The target was the HS6-type ribosomal protein (S12/L30/L7a) from Eubacteriales.

Target sequence, whose residues are named without a chain prefix: MLDDLKHCKKAVGVKQSTKAVENGVASNVIIARDCEQRVVRGIIELCEANAIPVTYVDSMKQLGKACGIDVDAAVACILK

Starting antibody Fv, with VH and VL each numbered sequentially: VH: QVQLVQSGAEVKKPGASVKVSCKASGYTFTTYNLNWVRQAPGQGLEWMGWINPGRGTTNYAQKVQGRVTMTADTSTSTAYMDLRSLRSDDTAVYYCARWELSEHRSGLGVWGQGTTVTVSS VL: DIVMTQTPLSLSVTPGQPASISCKSSQSLLHPDGTNRLYWYLQKPGQPPQLLIYKASNRASGVPDRFSGSGSGTDFTLKISRVEAEDVGIYYCMQTMSPPRTFGQGTKVEIK

Every structure and every effect on binding described here was computed, not measured.

The first step made VH Thr57→Asp/Trp99→Ala/Glu103→Arg and VL Ala60→Phe. VH Thr57 had rested on Asn23 and Gly24, VH Trp99 covered Glu48 and Ala49, VH Glu103 grazed Arg41, and VL Ala60 had no stable contact. The substitutions were predicted to make a far looser binder than the parent, the best design so far. No reliable pose emerged; losing the large indole was a plausible but unisolated cause.

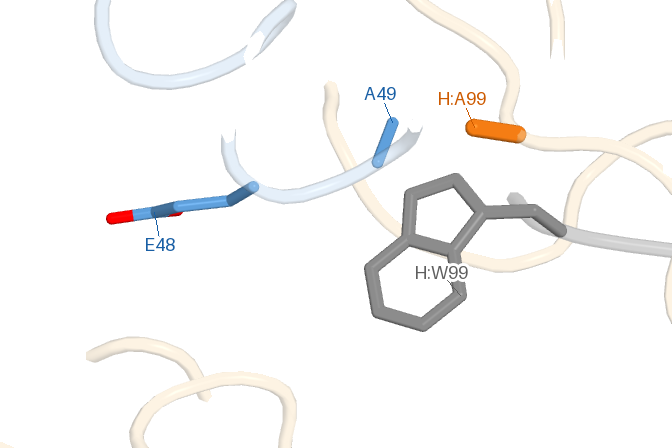
VH Trp99→Ala beside Glu48 and Ala49, with the old side chain gray, the new one orange and the target blue. In every panel, a dashed line is a polar contact in that particular model; a bond that most other predictions lack is treated as absent in the text.

VH Asn33→Ile replaced an amide that hydrogen-bonded to Asn50 and the Ala49 backbone. The predicted advantage went to the parent. Isoleucine merely packed against Asn50, and VH Asn59 lost its bonds to the Asn50 and Ala51 backbone, suggesting that packing could not repay the disrupted polar network.

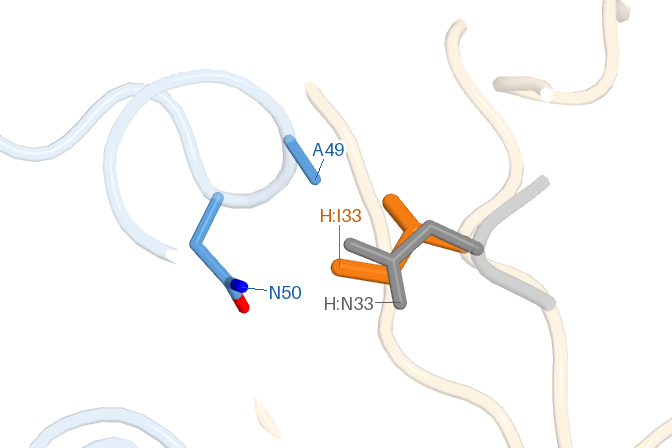
VH Asn33→Ile beside Ala49 and Asn50.

The next step combined VH Asn33→Ile/Asn52→Gln/Ser106→Ile with VL Pro100→Ser. Apart from the bonds of VH Asn33, the old residues offered only a glancing contact between VH Ser106 and Glu48. Predicted affinity rose, and this variant became the parent. The pose shifted: VH Ile33 and Thr31 bonded to Asn50 through their backbones, VH Thr31 met Glu22, and VH Tyr32 met Ala49, while VH Trp47 left Ala51 and VH Trp50 left Asn50. The new seating may have accommodated isoleucine, but no single substitution could be credited.

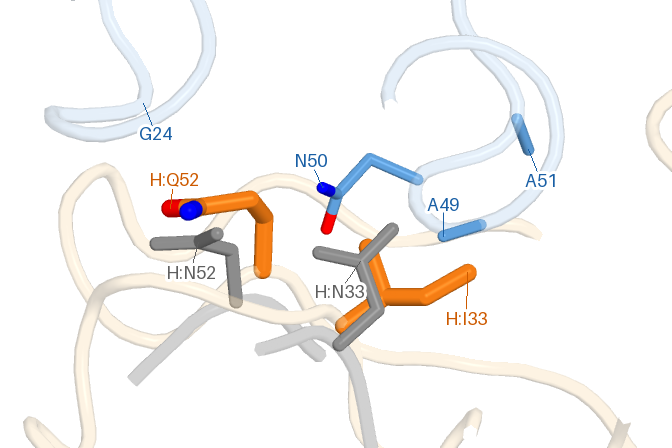
VH Asn33→Ile/Asn52→Gln near Gly24, Ala49, Asn50 and Ala51, with the old binder laid onto the new pose.

VH Trp50→Tyr/Trp99→Phe/Leu101→Lys came with VL Tyr39→Arg. The VH residues had packed, respectively, on Ala51, on Glu48 and Ala49, and on Glu45 and Leu46; VL Tyr39 had hydrogen-bonded to Glu48. If tested, the variant was expected to finish far behind the parent. It could not be placed confidently, perhaps because smaller rings and new charges disturbed several fitted surfaces together.

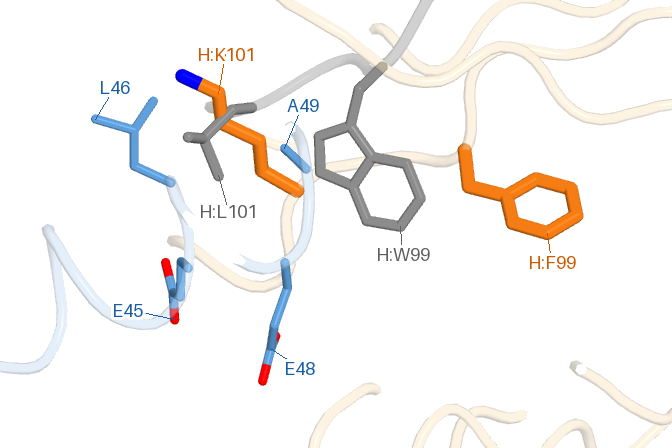
VH Trp99→Phe/Leu101→Lys beside Glu45, Leu46, Glu48 and Ala49.

VH Thr57→Asp and VL Asp33→Met replaced residues that brushed Lys80 and lay against Ile44, respectively. Modelled binding was tentatively unchanged. The new aspartate found no steady partner, whereas methionine spread across Gln37, Ile44 and Tyr56. Losses elsewhere, including the VH Ile33 bond to Asn50, may have offset the gains.

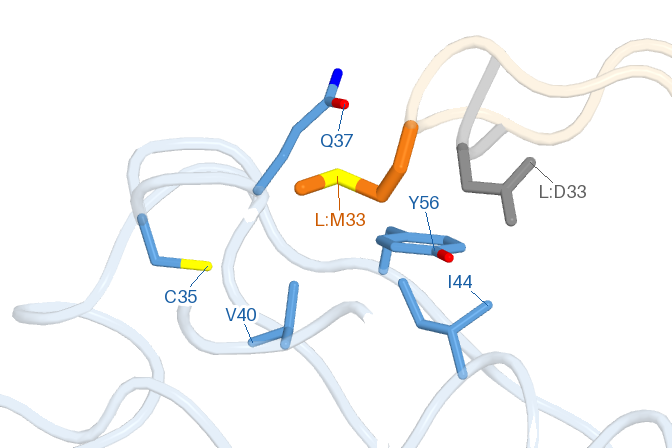
VL Asp33→Met among Cys35, Gln37, Val40, Ile44 and Tyr56.

VH Gly54→Ala/Thr57→Glu changed a glycine without steady contacts and the same threonine near Lys80. Computed affinity probably rose above the parent's, and both substitutions were carried forward. Alanine lightly touched Asn23 and Gly24, while glutamate formed a salt bridge with Lys80. Its longer reach than aspartate offered a likely explanation, although neither substitution was tried alone.

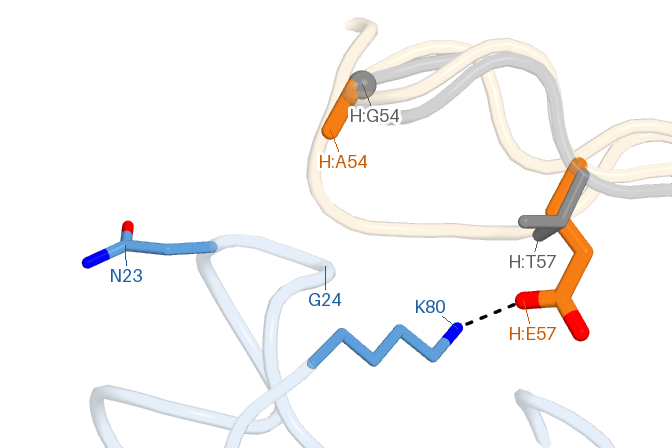
VH Gly54→Ala/Thr57→Glu beside Asn23, Gly24 and Lys80.

VH Tyr32→Arg removed a ring resting on Ala49. The binder was predicted to be neither tighter nor looser. Arginine only skimmed Leu46, Ala49 and Asn50, suggesting that the ring's packing was not essential.

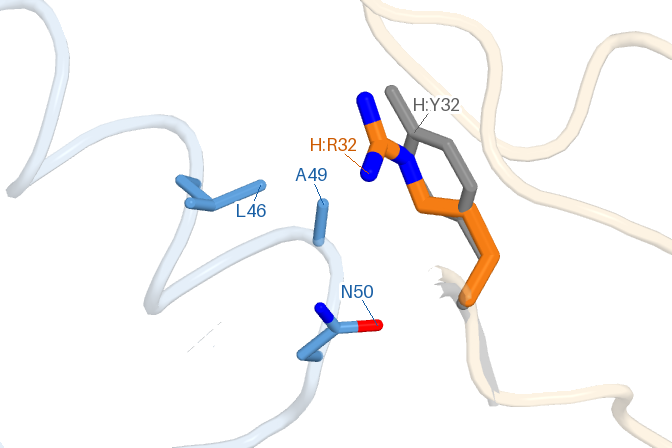
VH Tyr32→Arg beside Leu46, Ala49 and Asn50.

VH Tyr32→Lys and VL Lys55→Arg altered that same ring and a salt bridge to Glu45. In predicted binding, the parent held the advantage. Arginine bridged both Glu45 and Glu48, but the new lysine scarcely reached Asn50, and VH Leu101 lost Leu46. Lost packing may have outweighed the added charge pair.

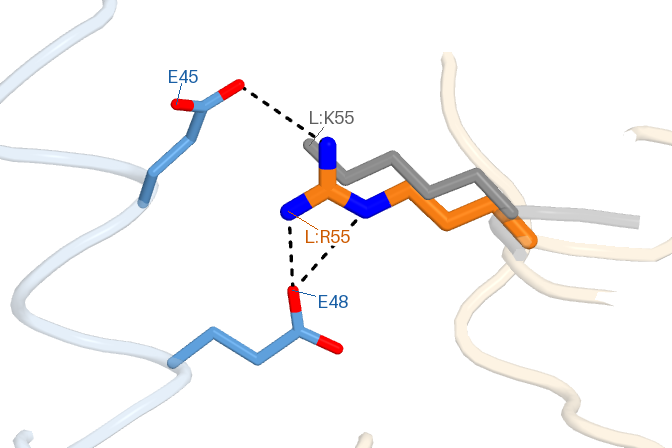
VL Lys55→Arg beside Glu45 and Glu48.

VL His31→Phe replaced a residue in marginal contact with Val54 and Tyr56. Modelled affinity rose, making this the new parent. Phenylalanine packed against Ile44, Val54 and Tyr56 with no contact changes elsewhere, so its nonpolar ring probably suited this hydrophobic patch better than the polar imidazole.

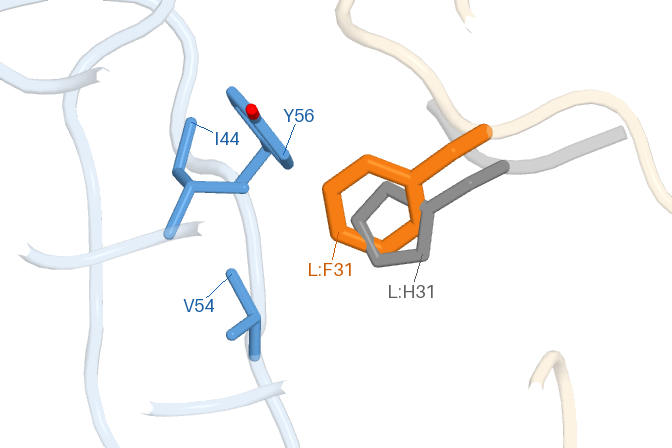
VL His31→Phe beside Ile44, Val54 and Tyr56.

VH Thr30→Ser/Tyr32→Lys was joined by VL Arg37→Gln/Arg101→Tyr. VH Thr30 had grazed Glu22 and VH Tyr32 covered Ala49; VL Arg37 formed a salt bridge with Glu48, while VL Arg101 bonded to that residue's backbone and leaned on Ala51. The variant was expected to come out far behind the parent. No dependable pose was found, and removing both arginines from around Glu48 was the most plausible, though unproven, cause.

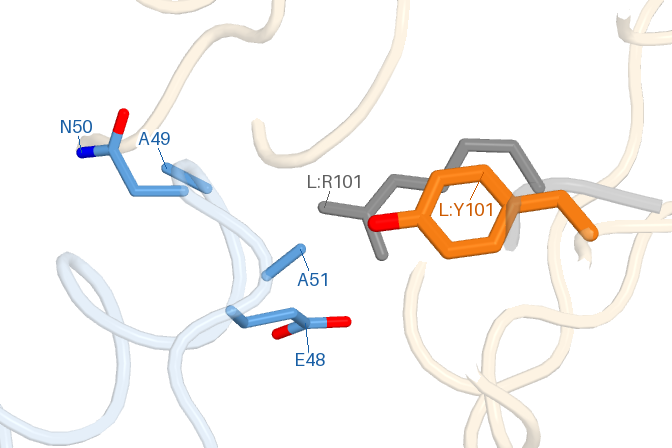
VL Arg101→Tyr near Glu48, Ala49, Asn50 and Ala51, with the variant laid onto the parent's pose.

VH Gln52→Asn restored the starting residue at a position just touching Gly24. Predicted binding appeared unchanged. Asparagine made the same faint contact, suggesting that the longer amide contributed little in this background.

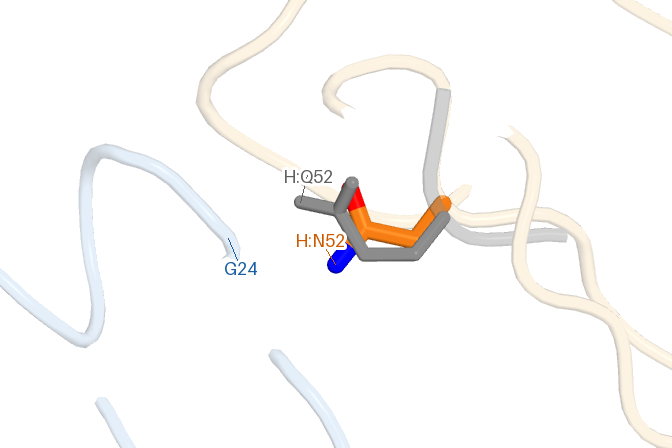
VH Gln52→Asn beside Gly24.

VH Leu101→Ile reshaped a side chain lying on Glu45 and Leu46. Computed affinity probably stayed level with the parent's. Isoleucine kept only Glu45, but VH Ile33 gained Ala49 and VL Lys55 bridged to Glu48, possibly compensating.

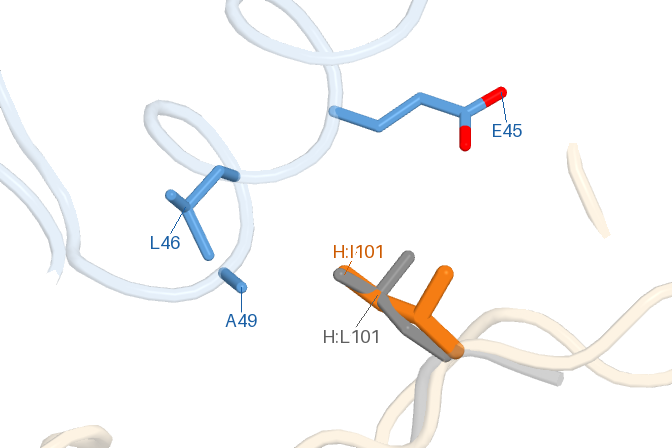
VH Leu101→Ile beside Glu45, Leu46 and Ala49.

VH Ile33→Tyr enlarged a residue that held Asn50 through packing and a backbone bond. The prediction was a far looser binder. Tyrosine nevertheless bonded to the Asn50 backbone and packed against Asn50 and Ala51. These contacts did not explain the decline, although the bulky ring may have strained the fit.

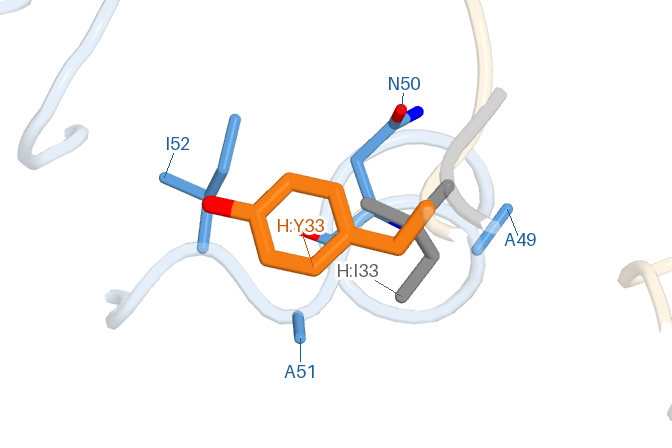
VH Ile33→Tyr among Ala49, Asn50, Ala51 and Ile52.

VH Arg55→Asn shortened a side chain lying along Val25 and Lys80. The predicted comparison with the parent was a tie. Asparagine hydrogen-bonded to the Gly24 backbone, apparently an even exchange for the packing.

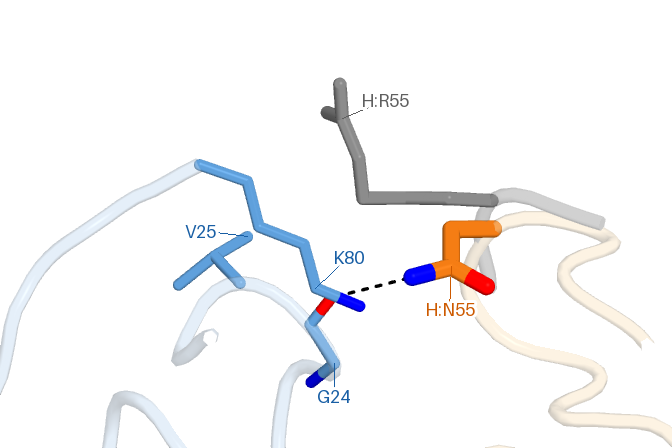
VH Arg55→Asn beside Gly24, Val25 and Lys80.

VL Pro99→Tyr replaced a residue that hardly reached Ala51. Modelled affinity stayed where it was. Tyrosine made equally slight contact, so its extra surface seemed to go unused.

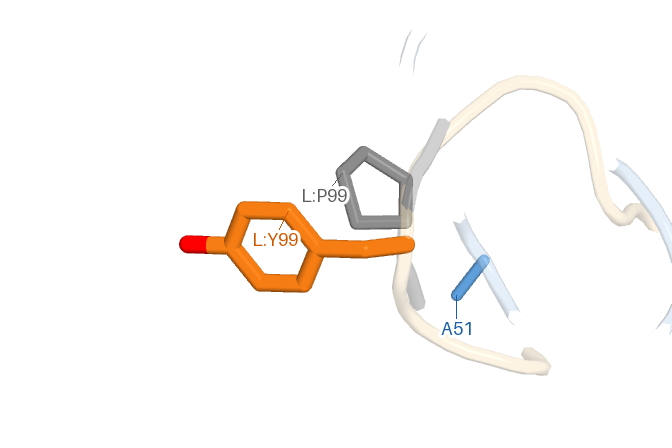
VL Pro99→Tyr beside Ala51.

VH Thr30→Tyr changed a residue at the fringe of Glu22. The variant was expected to come out level with the parent. The ring settled against Asn23, a contact that apparently added little.

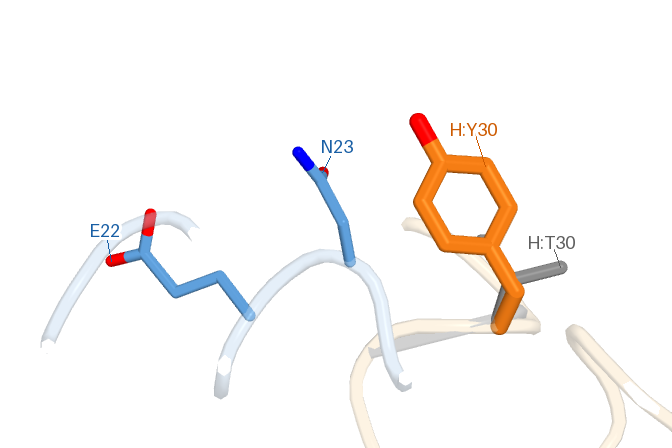
VH Thr30→Tyr beside Glu22 and Asn23.

VH Ile33→Ser shrank the side chain packed against Asn50. Predicted binding was tentatively reduced. Serine kept the backbone bond and added a bond to the Ala49 backbone, but lost the packing. VH Arg55 also left Val25 and sat near the like-charged Lys80, and VL Lys55 traded Glu45 for Glu48. In this pose, isoleucine's moderate bulk probably helped seat the interface.

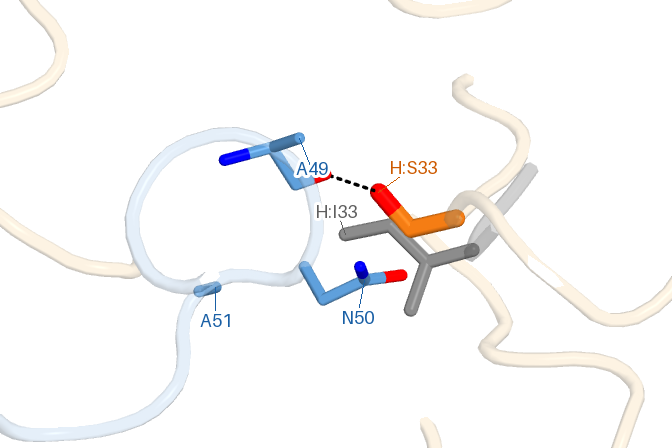
VH Ile33→Ser beside Ala49, Asn50 and Ala51.

VH Ala54→Pro altered a loop residue brushing Asn23 and Gly24. Computed affinity probably remained level with the parent's. Proline kept those light contacts and seemed simply tolerated; new bonds from VH Gln52 to Lys80 and from VL Arg101 to the Ala49 backbone brought no evident benefit.

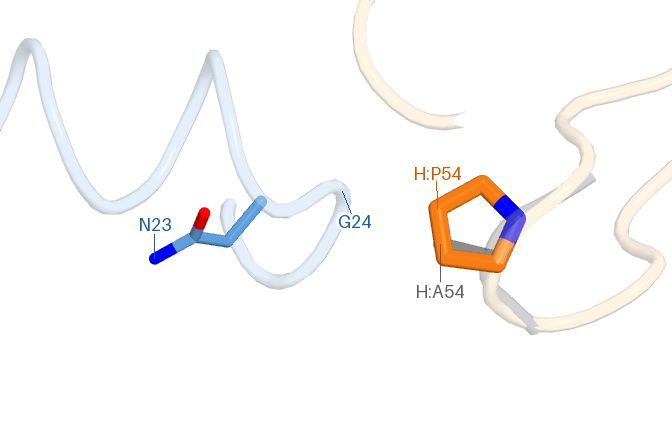
VH Ala54→Pro beside Asn23 and Gly24.

The best design overall carried VH Asn33→Ile/Asn52→Gln/Gly54→Ala/Thr57→Glu/Ser106→Ile and VL His31→Phe/Pro100→Ser. It had a confidently modelled interface and was predicted to bind far better than the starting Fv.

Its sequence was: VH: QVQLVQSGAEVKKPGASVKVSCKASGYTFTTYILNWVRQAPGQGLEWMGWIQPARGETNYAQKVQGRVTMTADTSTSTAYMDLRSLRSDDTAVYYCARWELSEHRIGLGVWGQGTTVTVSS VL: DIVMTQTPLSLSVTPGQPASISCKSSQSLLFPDGTNRLYWYLQKPGQPPQLLIYKASNRASGVPDRFSGSGSGTDFTLKISRVEAEDVGIYYCMQTMSPSRTFGQGTKVEIK

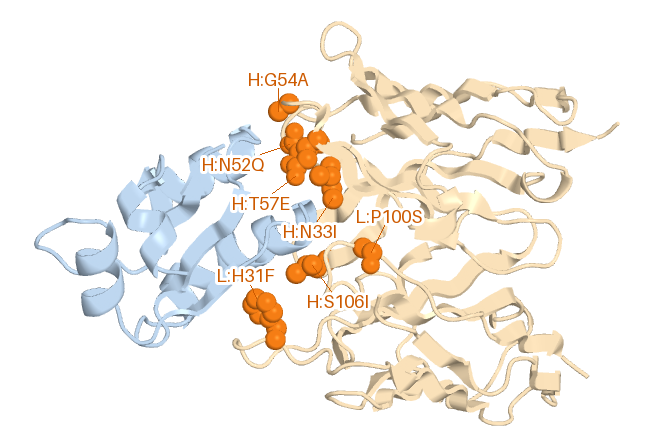
The whole final complex, with the target pale blue, the binder pale orange and side chains differing from the start as orange spheres.

The predictions favored a binder centered on the target helix spanning Ile44 to Asn50. Its acidic residues were met by positive charges, VL Arg37 at Glu48 and VL Lys55 at Glu45, with further hydrogen bonds to Glu48 from VL Tyr39, Thr96 and Arg101. Large hydrophobic side chains at VH Trp99 and Leu101 covered the helix, and VH Trp50 covered the adjacent Ala51.

The clearest single preferences were a nonpolar aromatic ring at VL position 31, facing Ile44, Val54 and Tyr56, and a medium-sized aliphatic side chain at VH position 33, facing Asn50. The latter held only in the shifted pose, since asparagine had done better in the starting design. Glutamate at VH position 57, reaching Lys80, was favored together with alanine at VH position 54. VH positions 30, 32, 52 and 55 and VL position 99 tolerated the single substitutions tried, without gain. The predictions argued against tyrosine or serine at VH position 33, and against combined substitutions that disturbed VH Trp99 or the VL residues surrounding Glu48.